Student: What surface of the target does this binder cover?

Tutor: The target is a putative transmembrane anti-sigma factor from Burkholderiales, possibly just one domain of it. The binder's two helices cover a helical face bearing aromatic and basic side chains, along with neighboring strands and loops. No binding measurements enter this discussion; every structure and effect is predicted.

Student: Here is the target: MAAPGFVREAMAAHAVYVPDQRHPVEVDAAQQAHLVQWLSKRLGAPLRVPALDGEGLRLVGGRLLPGEAGQARAQFMYEDAQGQRVTLYVSVLGSAAAPGASAPAAFQWRGDGPTHSFYWVDGRQGYALSADLPRARLQALATAVYRQLEAPAAQPGARGNPQPVGPAH

And here is the starting binder, our initial parent sequence: MEELKRRLAELREENDSLREKMRGYFDMMQEADGRDEAEYDYAEDQADRVTFEIQRNRTIIRILERMIAALEA

This is the structural model for those sequences.
Amino acid sequence: MAAPGFVREAMAAHAVYVPDQRHPVEVDAAQQAHLVQWLSKRLGAPLRVPALDGEGLRLVGGRLLPGEAGQARAQFMYEDAQGQRVTLYVSVLGSAAAPGASAPAAFQWRGDGPTHSFYWVDGRQGYALSADLPRARLQALATAVYRQLEAPAAQPGARGNPQPVGPAH
Amino acid sequence: MEELKRRLAELREENDSLREKMRGYFDMMQEADGRDEAEYDYAEDQADRVTFEIQRNRTIIRILERMIAALEA
């Protein structure tokens, strides 16, 4: 059973950065607006960062990472009150996905030791949510992320129709 | 073994410093936004360079960590 390459990237990045107590992120959530603007520019697509406070997770911040072929990828890191870390990895997929096309994407799951990932594709973007949490808990988080990315942006200036992401397909 | 650990410590310290620079450039972007386009662009370009350096060092750090772990197993 082969997962898309961005999922392997996401799990590898999670393993590298979640243990990092010195500097968990490169850009702190206090600078979220400019972090998202910078990452969107580098990935070549508008990104939205889900708010998971209702799930007990606060955004710590994020970083720009290279994919396996040097592509720009984004990692956002969240943390709960117990210090458990969750990462959301965003990739812009090549021309294999057409703009506006529905991806045939239920959530898919992958485990690697204690780490679980739920991943999905929406048009040109791949998402992987990774954590060392029980599968059911991570699935609930992935559902919350999917719903927020499906909805219109809450930020001023949002335009256009929301596009479905995640398991609705 | 001791040389690998020394090199690892050096790279971690270098990345600590680079992350502080990264914070500074994002502070500059926040302060310059809507006021000074040239300063904003300068800080953004510097953030690009710093993040590349961090990533290169992180690749080496990862390799050293794996080598040290293998030798200590």

Is the variant with D16N, M22I and D33I predicted to bind worse than the parent sequence?

Tutor: Yes, far worse, and it cannot be placed reliably on the target. In the parent, D16 forms a salt bridge with target R22, M22 rests against target V27 and W38, and D33 hydrogen-bonds to target H34. Removing those charges or introducing branched isoleucine could each be responsible.

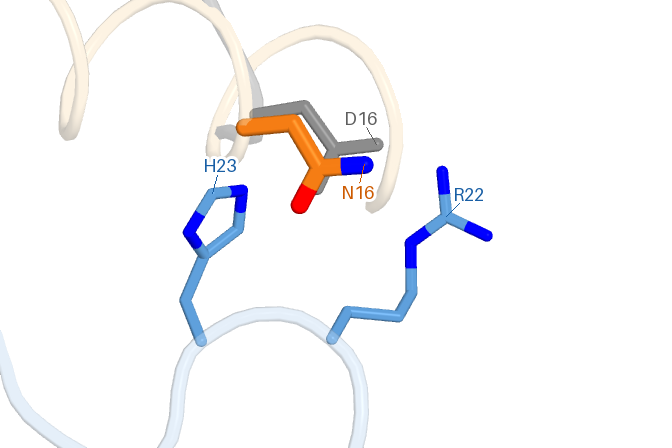
D16N overlaid on the parent's pose near R22 and H23, with the old side chain gray, the new one orange and target residues blue. Only one of the repeated predictions is pictured each time, with dashes for its possible hydrogen bonds; only those that persist from model to model count as bonds in the text.

Student: Is it true that M29W and Q30Y would leave binding unaffected?

Tutor: No, predicted binding drops sharply, again without a trustworthy pose. At the end of the binder's first helix, M29 grazes target H34 and Q30 lies against it. Two large rings may crowd that spot.

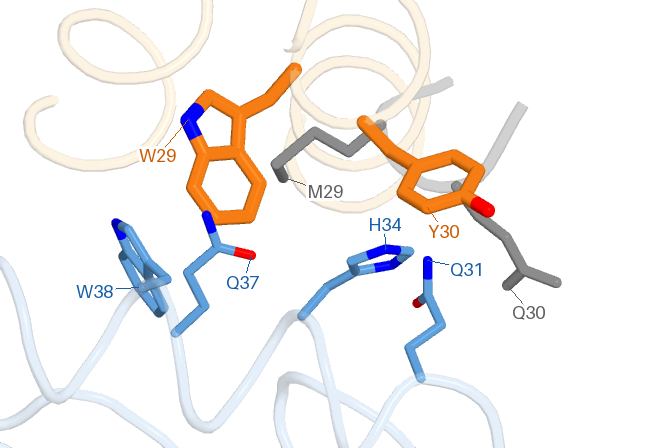
M29W and Q30Y with target Q31, H34, Q37 and W38.

Student: Do Q30E and Q55H make the binder stickier?

Tutor: Yes, much stickier in the predictions, so this becomes the parent sequence. E30 still lies against target H34. On the second helix, Q55 touches target P66 and hydrogen-bonds to the L64 backbone, whereas H55 hydrogen-bonds to target Y17 and nestles against Y17, L65 and P66. A ring with polar nitrogens plausibly suits that niche, though the two substitutions share the credit.

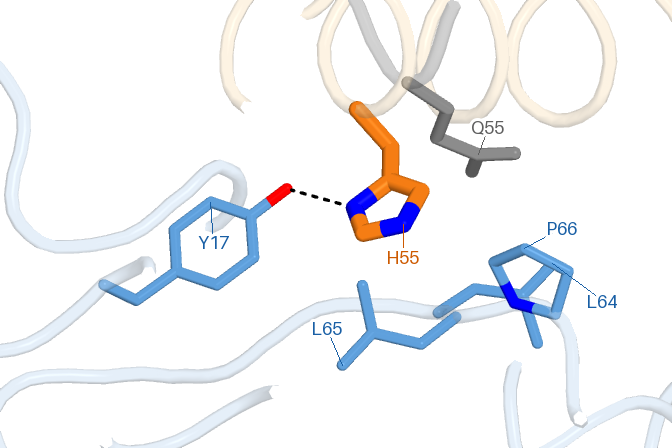
Q55H with target Y17, L64, L65 and P66.

Student: Would it bind better or worse after E44K, D45Q and R62E?

Tutor: Far worse, the predictions say, with no dependable pose. The parent's E44 forms salt bridges with target K41 and R42, and D45 with R42, while R62 touches target P19. Reversing one negative charge and removing another probably spoils the match to this basic patch.

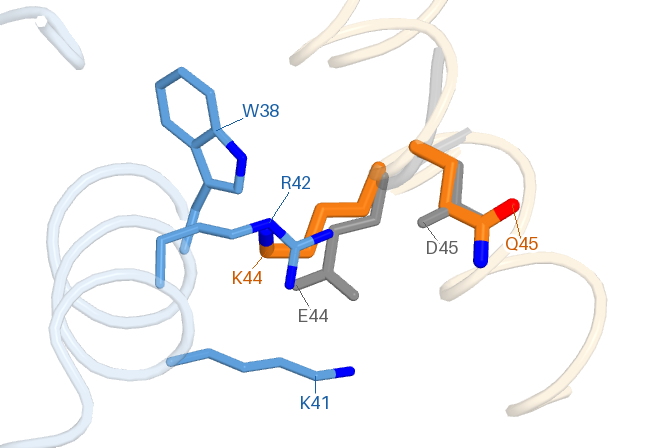
E44K and D45Q overlaid on the parent's pose near target W38, K41 and R42.

Student: Is the E30R, D33E, H55Y variant a weaker binder than the parent sequence?

Tutor: Yes, it is predicted to be much weaker. Y55 retains the histidine's neighbors but loses the hydrogen bond to target Y17, so a ring alone may be insufficient. R30 and E33 gain hydrogen bonds to target Q31 and H34 respectively, yet elsewhere binder D27 loses its bond to Q31 and F26 leaves target L35.

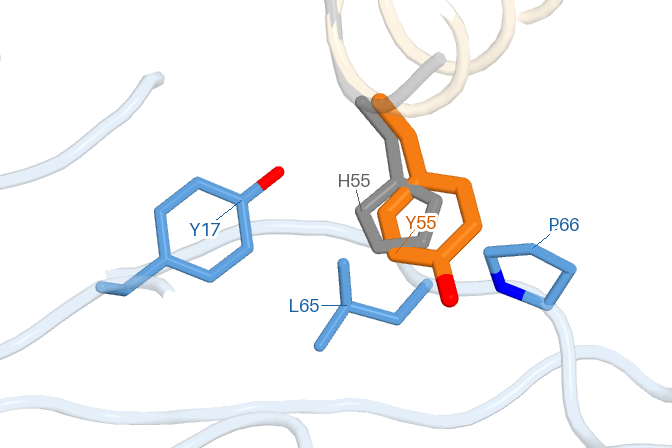
H55Y with target Y17, L65 and P66.

Student: Would D16Q and F26L leave binding unchanged?

Tutor: No, computed binding falls. Neutral Q16 gives up the salt bridge with target R22 and only brushes H23. F26, on the first helix, spans target V27, H34, L35 and W38, but the smaller leucine reaches only V27. Either loss could explain the decline.

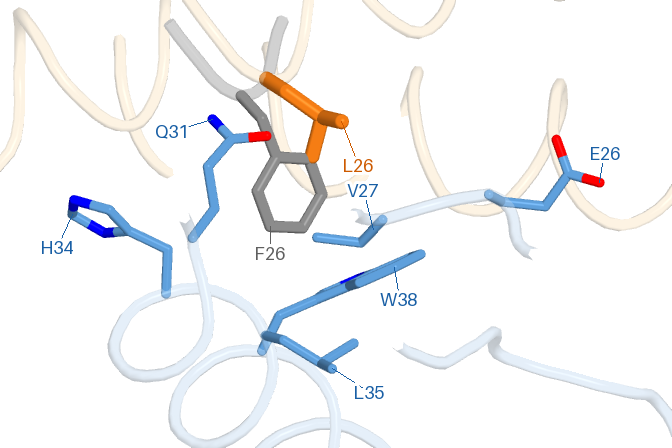
F26L with target V27, H34, L35, W38 and their neighbors.

Student: Do M29N, E30N and Y40L give a stickier binder?

Tutor: No, it is modelled as less sticky. N30 adds a hydrogen bond to target H34, but L40, on the second helix, loses tyrosine's light contact with target H34 and Q37. Binder D33 also leaves H34, and F26 leaves L35. The fit around this target helix seems looser overall.

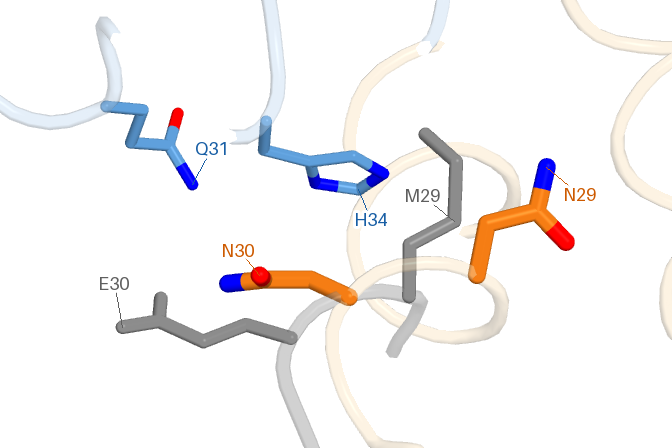
E30N and M29N with target Q31 and H34.

Student: Is binding better or worse after R19K, R23K and T51S?

Tutor: It is predicted to be better, and this becomes the parent sequence. Binder R19 forms salt bridges with target D20 and E26 but sits near the positive R63. K19 avoids that neighbor, pairs with target D28 and hydrogen-bonds to the V25 backbone. K23 just reaches target Q31.

On the second helix, T51 rests against target W38 and L64. S51 stays against W38 and hydrogen-bonds to target E26 and the L64 backbone. Dropping a methyl group may let the hydroxyl settle in, although no substitution here is isolated.

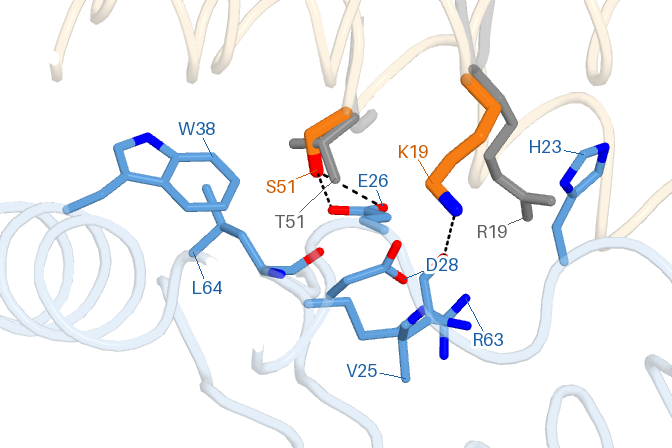
R19K and T51S with target V25, E26, D28, W38, R63 and L64.

Student: Does the D33M, E44V, A47L variant bind worse than this parent sequence?

Tutor: Yes, far worse by prediction. M33, in the binder's loop, trades a hydrogen bond with target H34 for contact with Q37. V44 cannot form the salt bridge with target K41. L47 touches target W38 as alanine does, but with more bulk. Hydrophobic replacements seem a poor exchange for those polar bonds.

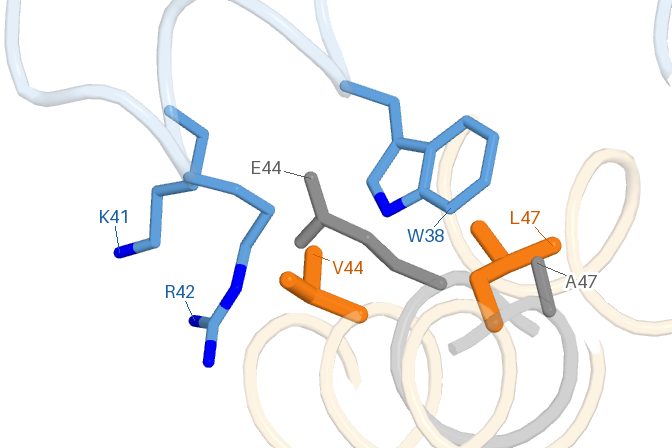
E44V and A47L with target W38, K41 and R42.

Student: Is it true that A9E and I60E would make no difference?

Tutor: Yes, predicted binding is essentially unaffected. Neither parent residue has a lasting target contact, and of the replacements only E9 skims target R22. Binder K19 loses its salt bridge with target D28, suggesting that pair is dispensable.

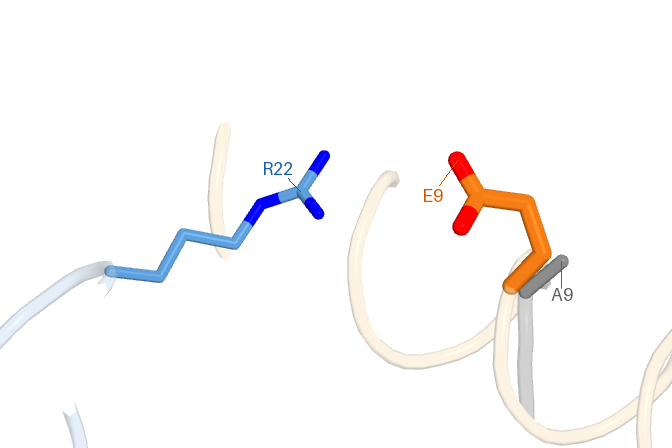
A9E with target R22.

Student: Do R12K, D48N and R58W make it stickier?

Tutor: No, far less sticky in the model. N48 keeps the hydrogen bond to target W38 but loses the salt bridge with R42. W58 still touches target V16, Y17 and D20, but lacks arginine's salt bridge with D20 and hydrogen bond to the V16 backbone. K12 moves away from target R22. The lost charge pairs on the second helix are the likeliest cause.

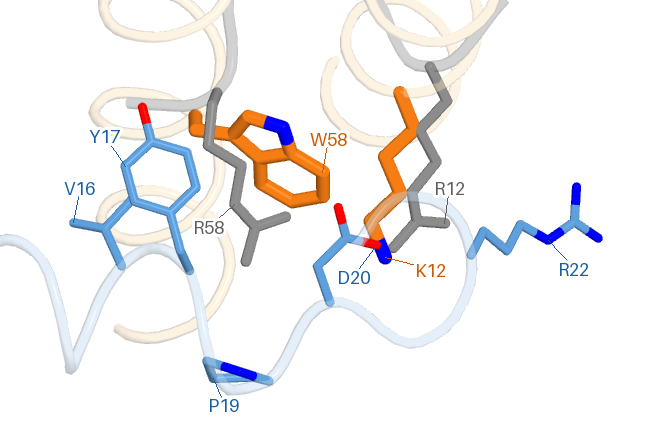
R58W and R12K with target V16, Y17, P19, D20 and R22.

Student: Would binding be better or worse with R12N and E13D?

Tutor: Neither, it is expected to be similar. Early in the first helix, N12 keeps contact with target R22 while removing a like charge, and D13 comes just within reach of it. Any repulsion from binder R12 apparently costs little.

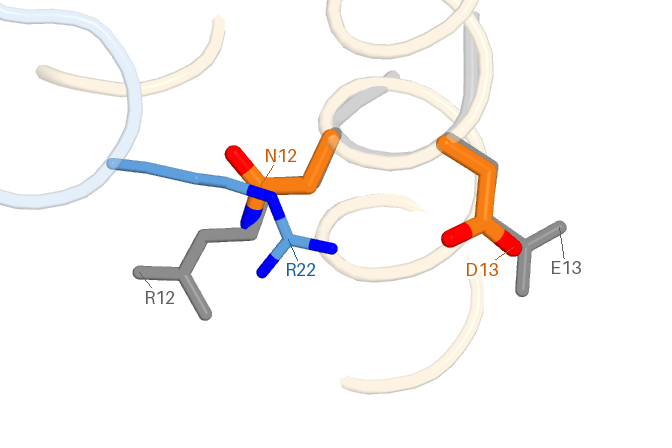
R12N and E13D with target R22.

Student: Is the R12V, H55L variant worse at binding than the parent sequence?

Tutor: Yes, it is predicted to be worse. V12 still touches target R22, but L55 retains only P66, losing L65 and the hydrogen bond to Y17. Binder S51 also loses its bond to the L64 backbone. Since position 12 tolerates asparagine, losing the histidine is the more probable cause.

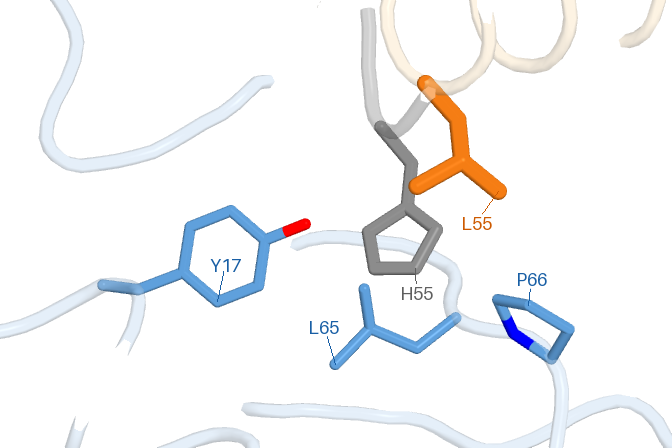
H55L with target Y17, L65 and P66.

Student: Would F26L, D27T and R62L leave binding as it is?

Tutor: No, computed binding drops steeply. L26 touches target V27 and H34 but misses Q31, L35 and W38. T27 preserves the hydrogen bond to Q31, while L62 keeps target V16 and loses P19. Binder S51 loses its hydrogen bonds too. Both variants containing F26L decline, which suggests that this site needs the broad ring.

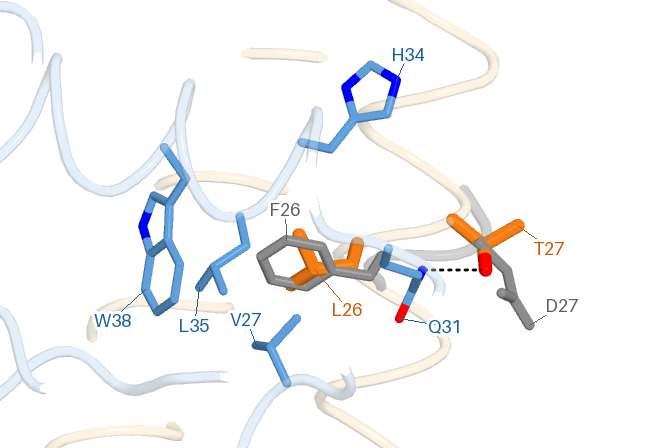
F26L and D27T with target V27, Q31, H34, L35 and W38.

Student: Do E20A and M29L make the binder stickier?

Tutor: No, it is predicted to be about equally sticky. Binder position 20 stays clear of the target either way. L29 sits more firmly against target H34 than methionine does, without evident benefit.

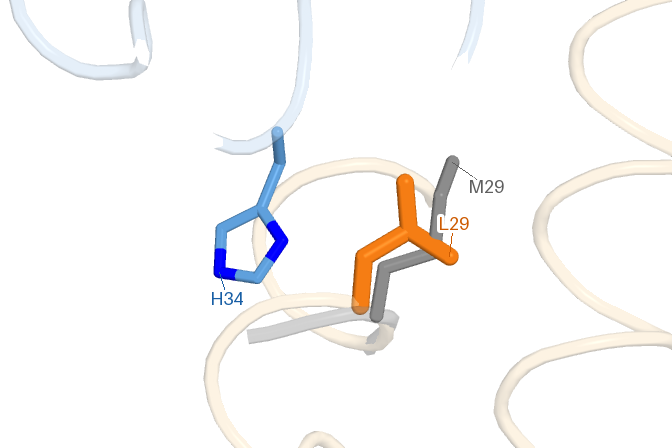
M29L with target H34.

Student: Would it bind better or worse after D16H, D48W and R58I?

Tutor: Far worse, going by the predictions. W48 spreads across target R42, L64, L65 and A72, but sacrifices the salt bridge with R42 and the hydrogen bond to W38. H16 loses target R22 and H23, and I58 loses D20. The added hydrophobic contact apparently cannot replace those charge pairs.

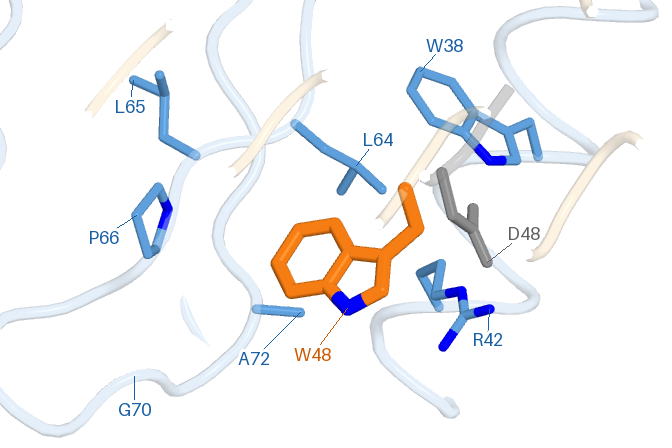
D48W with target W38, R42, L64, L65, P66 and A72.

Student: Is the A9E, E13D variant weaker than the parent sequence?

Tutor: No, their predicted binding is comparable. Neither binder position holds a steady contact with the target before or after, consistent with their lying at the margin of the interface.

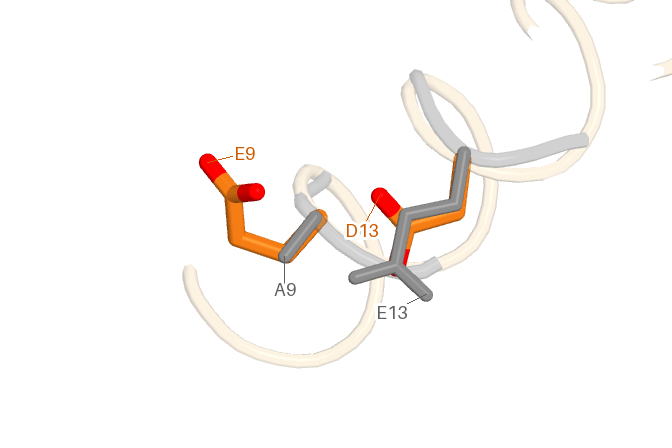
A9E and E13D, with no target residue near enough to be drawn.

Student: Which design comes out best overall?

Tutor: The one carrying Q30E and Q55H together with R19K, R23K and T51S. It is predicted to bind far better than the starting binder, with a confidently modelled interface.

Its sequence is: MEELKRRLAELREENDSLKEKMKGYFDMMEEADGRDEAEYDYAEDQADRVSFEIHRNRTIIRILERMIAALEA

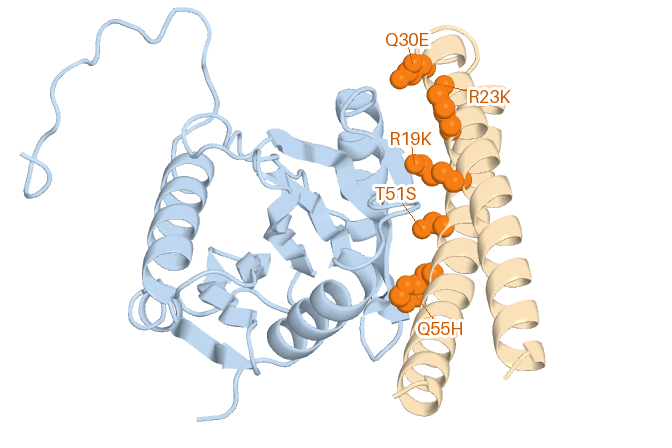
The final complex, with the target pale blue, the binder pale orange and side chains that differ from the start as orange spheres.

Student: So what does this target want from a binder?

Tutor: The predictions favor a hydrophobic center surrounded by matched polar groups, with the caution that every variant combines substitutions. At the center, they favor a broad ring at binder F26 against target V27, H34, L35 and W38, with M22 alongside. Histidine at binder 55 offers both packing and a hydrogen bond to target Y17, and a small hydroxyl at 51 reaches target E26 and the L64 backbone.

Around these, they favor acids at binder 16, 44 and 48, facing target R22, K41 and R42, and arginine at 58, facing target D20. The best design also has lysine at 19 along the target's strand, and E30, D33 and Y40 around target H34. Binder positions 9, 12, 13, 20 and 60 look more forgiving.

The predictions argue against neutralizing or reversing the paired charges, shrinking F26, replacing H55 with tyrosine or leucine, or putting large rings at both 29 and 30.